# Redesigning a nanobody against a PepSY domain-containing protein

The target is a PepSY domain-containing protein from Paracoccus yeei.

Target sequence: MKRILLASTLIAFGAPAFADTDPTADQVAKIDEALAAMTCEVDADNIDVENDGSFDLDDVICADGQYDIKLNADFTEKERRKE

Starting nanobody, numbered sequentially along the chain: QVQLQESGGGLVQAGGSLRLSCAASGGTSSIRSVGWFRQAPGKEREFVAASRLISGVTYYADSVRGRFTISRDNAKNTVYLEMNSLKPEDTAVYYCAAQALLLLDLGPPEDYDFWGQGTQVTVSS

Folding the sequences together gives this model.
């Protein structure tokens, strides 16, 4: 289930300031490719796209454990946290 | 379309070993996981072991952990189940199965898209 965070009663049209969104099919494919290079995989339902275009990946399954991973908008790894 | 073929079953005495093979053909690049299931007479099909193909993570039913090992040879599109310390309770038809979707739970047989025809394993006491 997507998490939506609301900062105020003001509604901005276009990109929500605090809402998670589903990735596009192209984004999922590129995320899968980046993760496969790291011997990792993730359920597409566990990918959230942030307002700045970065990605939050929950429950990422890697060869050495399970992680929460953040990717930059260019699909490079920003950080990971072992669960 | 994906086709799976098991081999390596047979009759073995308790304490013995067998290695099962699951050869995959046809469209195999779309497969995310391969699992082994077994069905004894009068029982429901039950999960034995599974492997994720990208991450390499493996999973085992408690009843076989430490005795069975799942492995694979990607060049041959083949997944193996090495069965050691076999018990009469391991007697069953063993099936390999494959998932095209990445799922967190590899246990439910209804979540597998492709199935082999099965190979009989009989463990005599």

None of these binders has been made or tested; all structures and binding effects are predictions.

## 1. V57M

The starting design is our first reference, and its V57, in the CDR2 loop, rests against target I61. For binding to the target, V57M is predicted to be harmful.

The mutant has no reliable placement on the target, so its contacts cannot explain the loss. The reference stays.

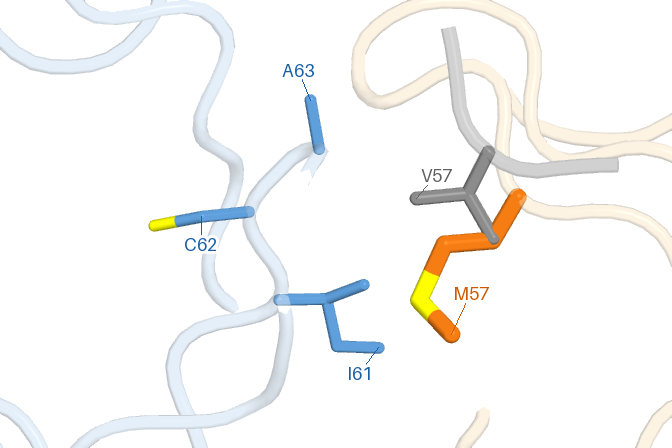
V57M beside target I61, C62 and A63, with the old side chain in gray, the new one in orange and target residues in blue. In every panel, a dashed line is a polar contact in that particular model; a bond that most other predictions lack is treated as absent in the text.

## 2. I54T+S55F+Y59F+L102Q

In CDR2, I54 touches target A36, and Y59 grazes target I61. Binder S55 hydrogen-bonds to target E41 through both backbone and side chain, and lies against target E41, I61 and C62. In CDR3, L102 covers target E41, V42 and D43. The combination appears detrimental to predicted binding.

No dependable complex emerges. Phenylalanine lacks serine's hydroxyl, which may matter, but any of the four changes could contribute.

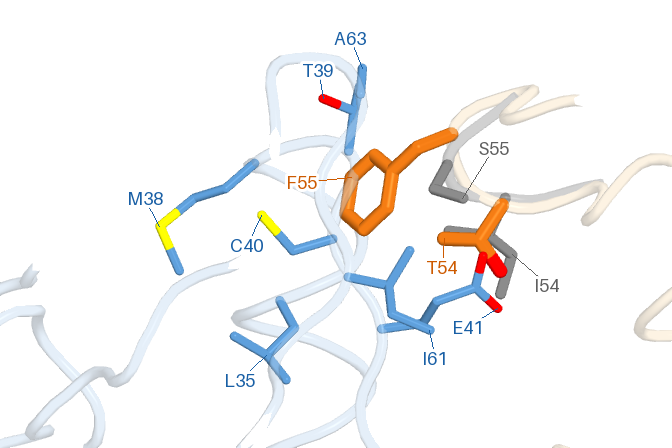
S55F and I54T laid onto the reference pose, near target T39, C40, E41 and I61.

## 3. R52T

Binder R52, in CDR2, leans on target E41 and I61. In the modelled complex, R52T binds about as favorably as the reference.

T52 hydrogen-bonds to target E41, and binder I54 gains packing and a backbone hydrogen bond there too. However, position 52 leaves target I61, and binder L102 leaves target D43. Gains and losses probably cancel, and the change is not kept.

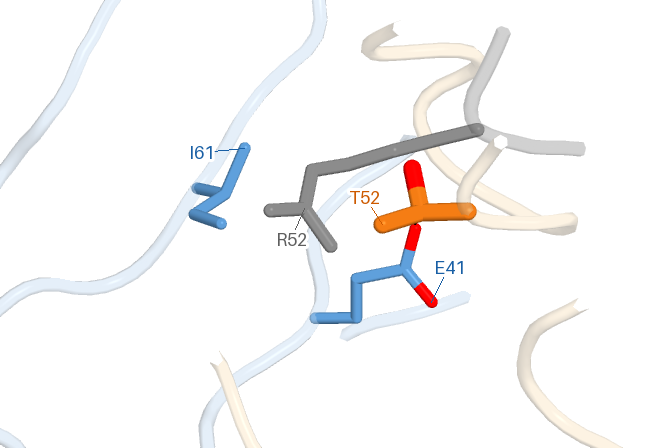
R52T with target E41 and I61.

## 4. I54M+S55D+L102A+L104F

Binder I54 meets target A36, S55 bonds to target E41, L102 spans target E41 to D43, and L104 brushes target N46 and I61. With these four changes, the binder's predicted affinity falls.

The new binding geometry is uncertain. Aspartate at 55 may be repelled by target E41, and alanine at 102 offers less surface for packing, but neither effect is isolated.

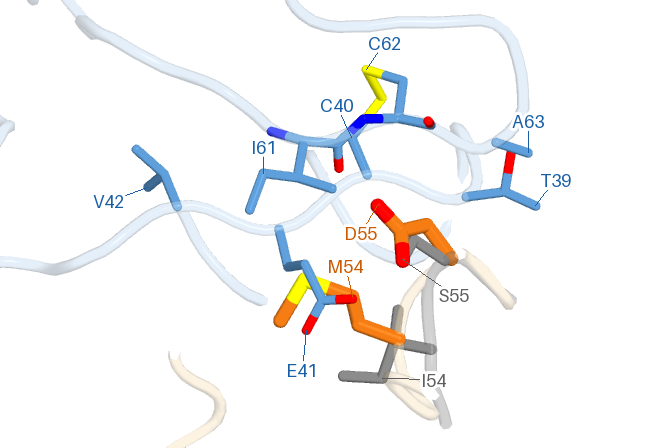
I54M and S55D overlaid on the reference pose, with target C40, E41, V42 and I61.

## 5. R52P+S55G+Y59T+L102F

Binder R52, S55 and L102 all contact target E41, while Y59 only skims target I61. Here's the takeaway for this set: predicted binding deteriorates.

The mutant cannot be placed with confidence. Proline restricts a backbone and glycine loosens it, so an altered CDR2 shape is one possible cause.

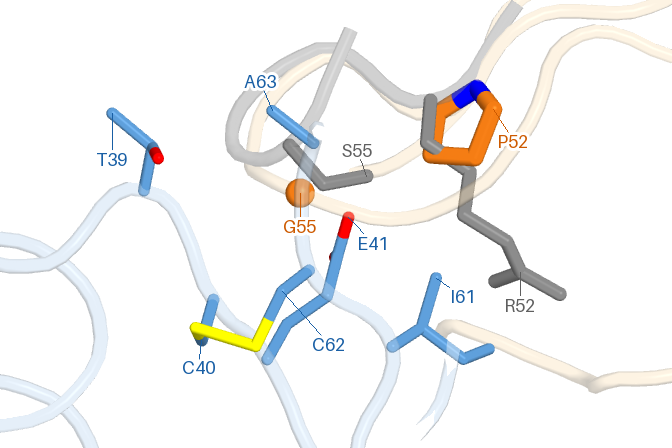
S55G and R52P on the reference pose, near target E41, I61 and C62.

## 6. S55K

This change replaces only the serine that hydrogen-bonds to target E41. Carrying S55K, the modelled complex appears less stable than the reference.

No trustworthy contacts are available, but the loss can be assigned to this one change. Although lysine complements glutamate in charge, the site probably needs serine's small size and short hydrogen-bonding reach.

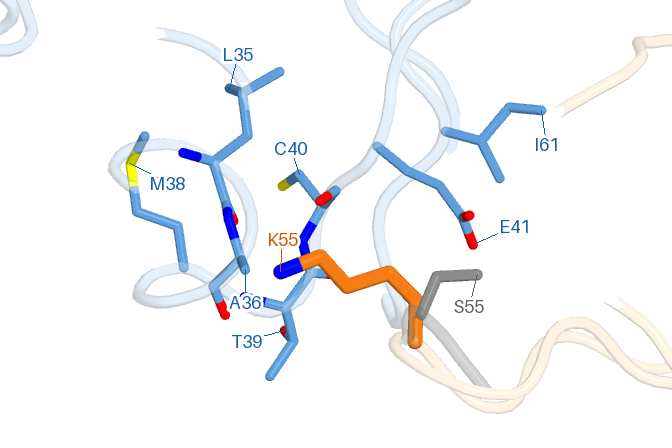
S55K laid onto the reference pose, among target T39, C40, E41 and I61.

## 7. R32L+L102R

Binder R32, in CDR1, just reaches target D32, and binder L102 lies along target E41, V42 and D43. For binding to the target, the pair is computed to be harmful.

The complex is again poorly defined. Removing a positive charge near target D32 could be costly, as could putting a long, charged side chain where leucine packed.

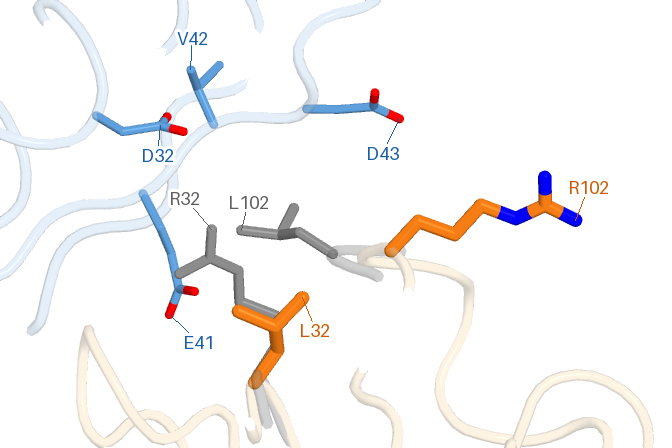
L102R and R32L on the reference pose, with target D32, E41, V42 and D43.

## 8. R52P+I54F+S55D+Y59L

All four positions lie in CDR2. R52 and S55 engage target E41 and I61, I54 touches target A36, and Y59 is at the edge of target I61. In the prediction, this set appears detrimental to binding.

No clear arrangement is found. Proline could distort the loop and aspartate could repel target E41, though their effects cannot be separated from the rest.

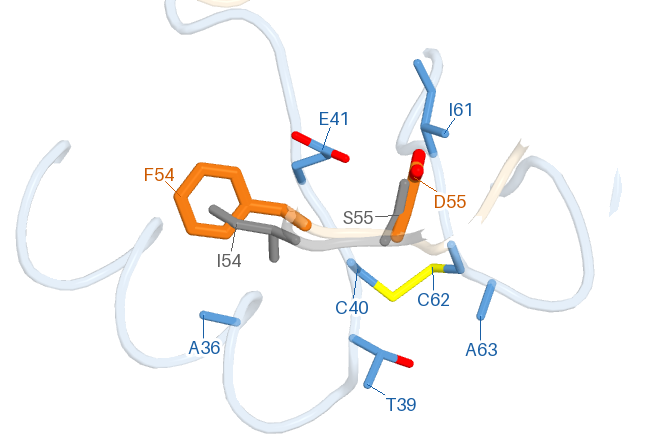
S55D and I54F superimposed on the reference pose, near target A36, E41 and I61.

## 9. R32Y+S55D

Binder R32 lightly contacts target D32, and binder S55 hydrogen-bonds to target E41. In the computed complex, this mutant binds less favorably than the reference, which is still the starting design.

Its placement is unreliable. Both changes make the binder more negative, which plausibly suits this acidic surface poorly.

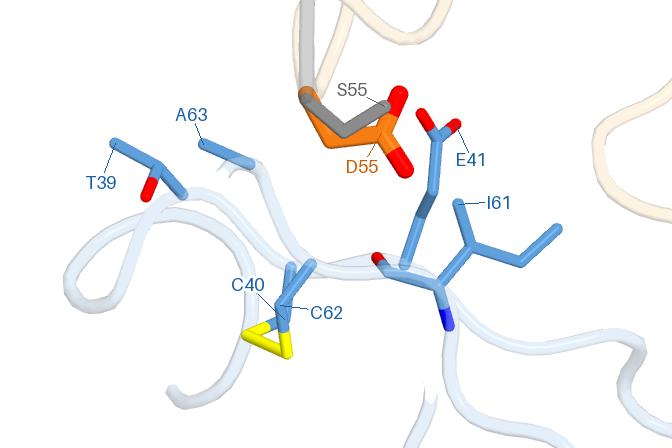
S55D laid onto the reference pose, beside target C40, E41, I61 and C62.

## 10. V57M+L101K

Binder V57 sits against target I61, while L101, in CDR3, has no consistent target contact. The binder is modified at both positions, and its predicted affinity rises. This mutant becomes the reference.

The binder shifts, and M57 spreads over target T39, C40, I61, C62 and A63, a largely nonpolar patch suited to flexible methionine. Binder R32 gains a hydrogen bond to the backbone of target V42, and binder I54 trades target A36 for D32 and E41. Binder R52 loses its packing with target E41, as does binder S55 with target I61.

Recall that V57M alone fares worse, so L101K makes the difference here, despite forming no steady contact. Long-range attraction to the acidic target may favor a position in which methionine fits.

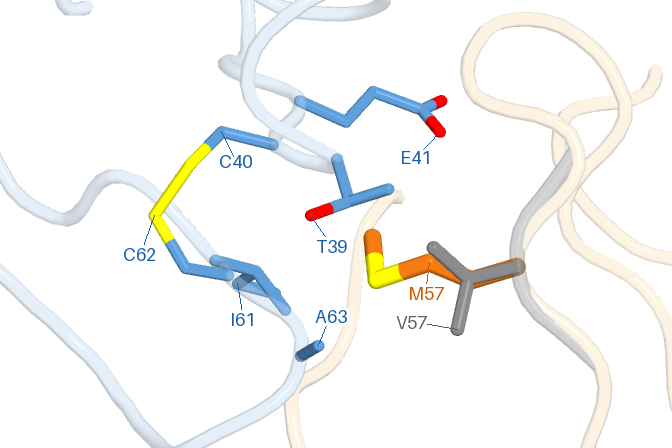
V57M with the old binder laid onto the new pose, among target T39, C40, I61, C62 and A63.

## 11. I54V+S55D+L102F+L103G

Binder I54 now contacts target D32 and E41, and S55 still bonds to target E41. Binder L102 covers target E41 to D43 and I61, while L103 grazes target I61. The takeaway for these changes: predicted binding deteriorates sharply.

No convincing binding mode remains. S55D again accompanies a loss, consistent with repulsion from target E41, but the bulkier F102 or more flexible G103 could also be responsible.

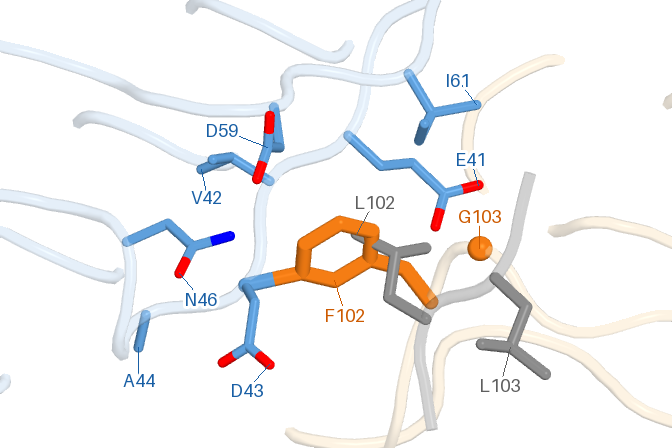
L102F and L103G near target E41, V42, D43 and I61.

## 12. I54L

Binder I54 nestles against target D32 and E41. Carrying I54L, the predicted complex appears more stable than the reference, and the change is carried forward.

L54 keeps that packing and adds a backbone hydrogen bond to target E41. Binder R52 regains target E41, and binder S55 reaches target T39. Leucine matches isoleucine in size but branches farther from the backbone, which may let the loop settle closer.

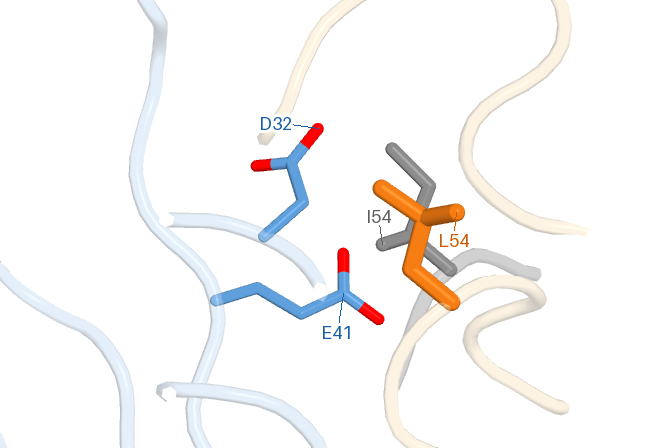
I54L with target D32 and E41.

## 13. R32Y+G56E

Binder R32 forms a salt bridge with target E41 and hydrogen-bonds to the backbone of target V42. G56, in CDR2, makes no lasting contact. For binding to the target, the pair is predicted to be very harmful.

Y32 instead packs against and hydrogen-bonds to target D43, while E56 finds no steady partner. Binder L54 loses its backbone bond to target E41, and M57 loses target C40. The missing salt bridge, the added negative charge and the loss of glycine's flexibility are all plausible causes.

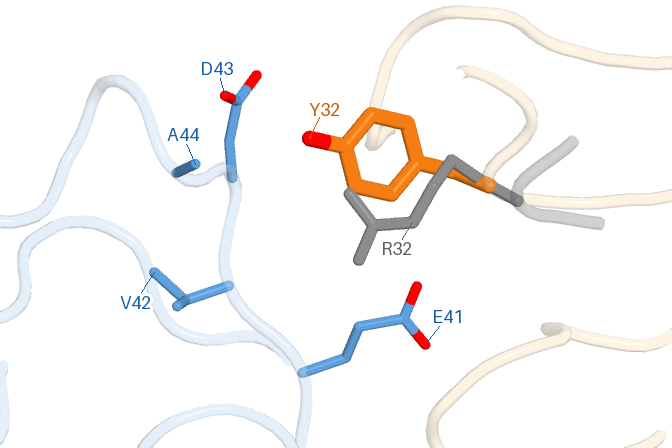
R32Y beside target E41, V42, D43 and A44.

## 14. L53I+L102V+L103I+L104P

Binder L53, in CDR2, brushes target E41. In CDR3, L102 covers target E41 to D43 and I61, L103 skims target I61, and L104 rests on it. Together, the changes appear beneficial to predicted binding, and all four enter the reference.

V102 gives up target I61 but keeps E41 to D43, adding a backbone hydrogen bond to D43. I53, I103 and P104 keep their predecessors' contacts. Salt bridges form between binder R32 and target D32 and between binder K101 and target D45, although L54 stops packing against target E41. The smaller valine and rigid proline may seat CDR3 better along this acidic loop, but no single change can take the credit.

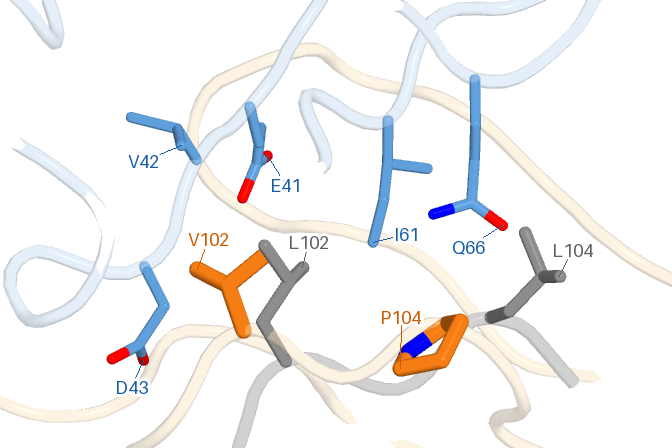
L102V and L104P with target E41, V42, D43, I61 and Q66.

## 15. R32E+L54K+K101R+V102N

Binder R32 pairs with target D32 and E41, and K101 with target D45. Binder L54 touches target D32 and makes a backbone bond to target E41; V102 lies along target E41 to D43, with a backbone bond to the latter. In the modelled complex, this mutant binds far less favorably than the reference.

Its position on the target is unresolved. Reversing the charge of binder residue 32 beside acidic partners is a likely cause, though the other changes may contribute.

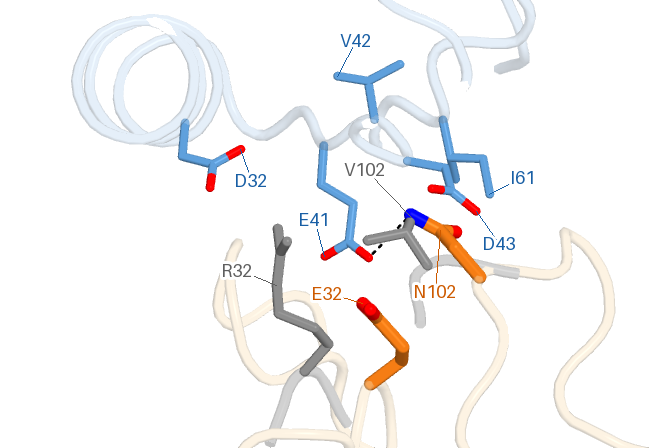
V102N and R32E near target D32, E41, V42 and D43.

## 16. L54K

Binder L54 leans on target D32 and makes a backbone hydrogen bond to target E41. With L54K alone, predicted affinity holds about steady, and the reference is retained.

K54 keeps the backbone bond and packs against target E41 instead of D32. That bond may matter more than a nonpolar side chain. The result also suggests that L54K is not the main problem in mutant 15.

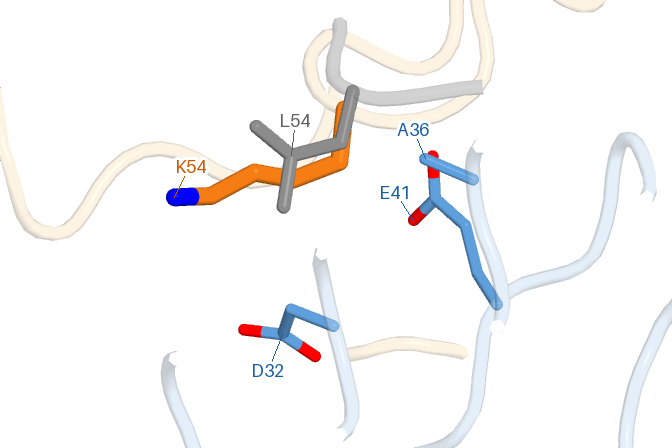
L54K with target D32, A36 and E41.

## The final design and what the target favors

Mutant 14 is the best design overall, predicted to bind far better than the start and with a confidently modelled interface. It carries L53I+I54L+V57M+L101K+L102V+L103I+L104P.

Final sequence: QVQLQESGGGLVQAGGSLRLSCAASGGTSSIRSVGWFRQAPGKEREFVAASRILSGMTYYADSVRGRFTISRDNAKNTVYLEMNSLKPEDTAVYYCAAQAKVIPDLGPPEDYDFWGQGTQVTVSS

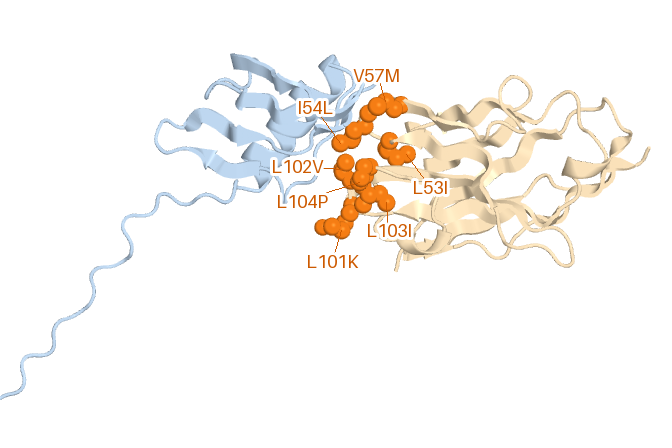
The whole final complex, with the target in pale blue, the binder in pale orange and side chains that differ from the start as orange spheres.

The predictions favor a binder organized around target E41. In CDR2, that means a small hydrogen-bonding serine at 55 and a residue at 54 that permits a backbone bond, with leucine and lysine serving about equally. Binder position 52 accepts arginine or threonine.

Around this center, they favor positive charges facing the target's acids: binder R32 for target D32 and E41, and binder K101 for target D45. Nonpolar side chains supply the packing, with compact V102 along target E41 to D43, P104 on target I61, and M57 over the patch around target C40 and C62. That methionine is favored only in designs that also carry K101.

The predictions argue against lysine at binder position 55. Less directly, since these changes come only in combinations, they also argue against other replacements of S55, removing R32, placing acids at binder positions 32, 55 or 56, and putting polar, aromatic or very small side chains at 102.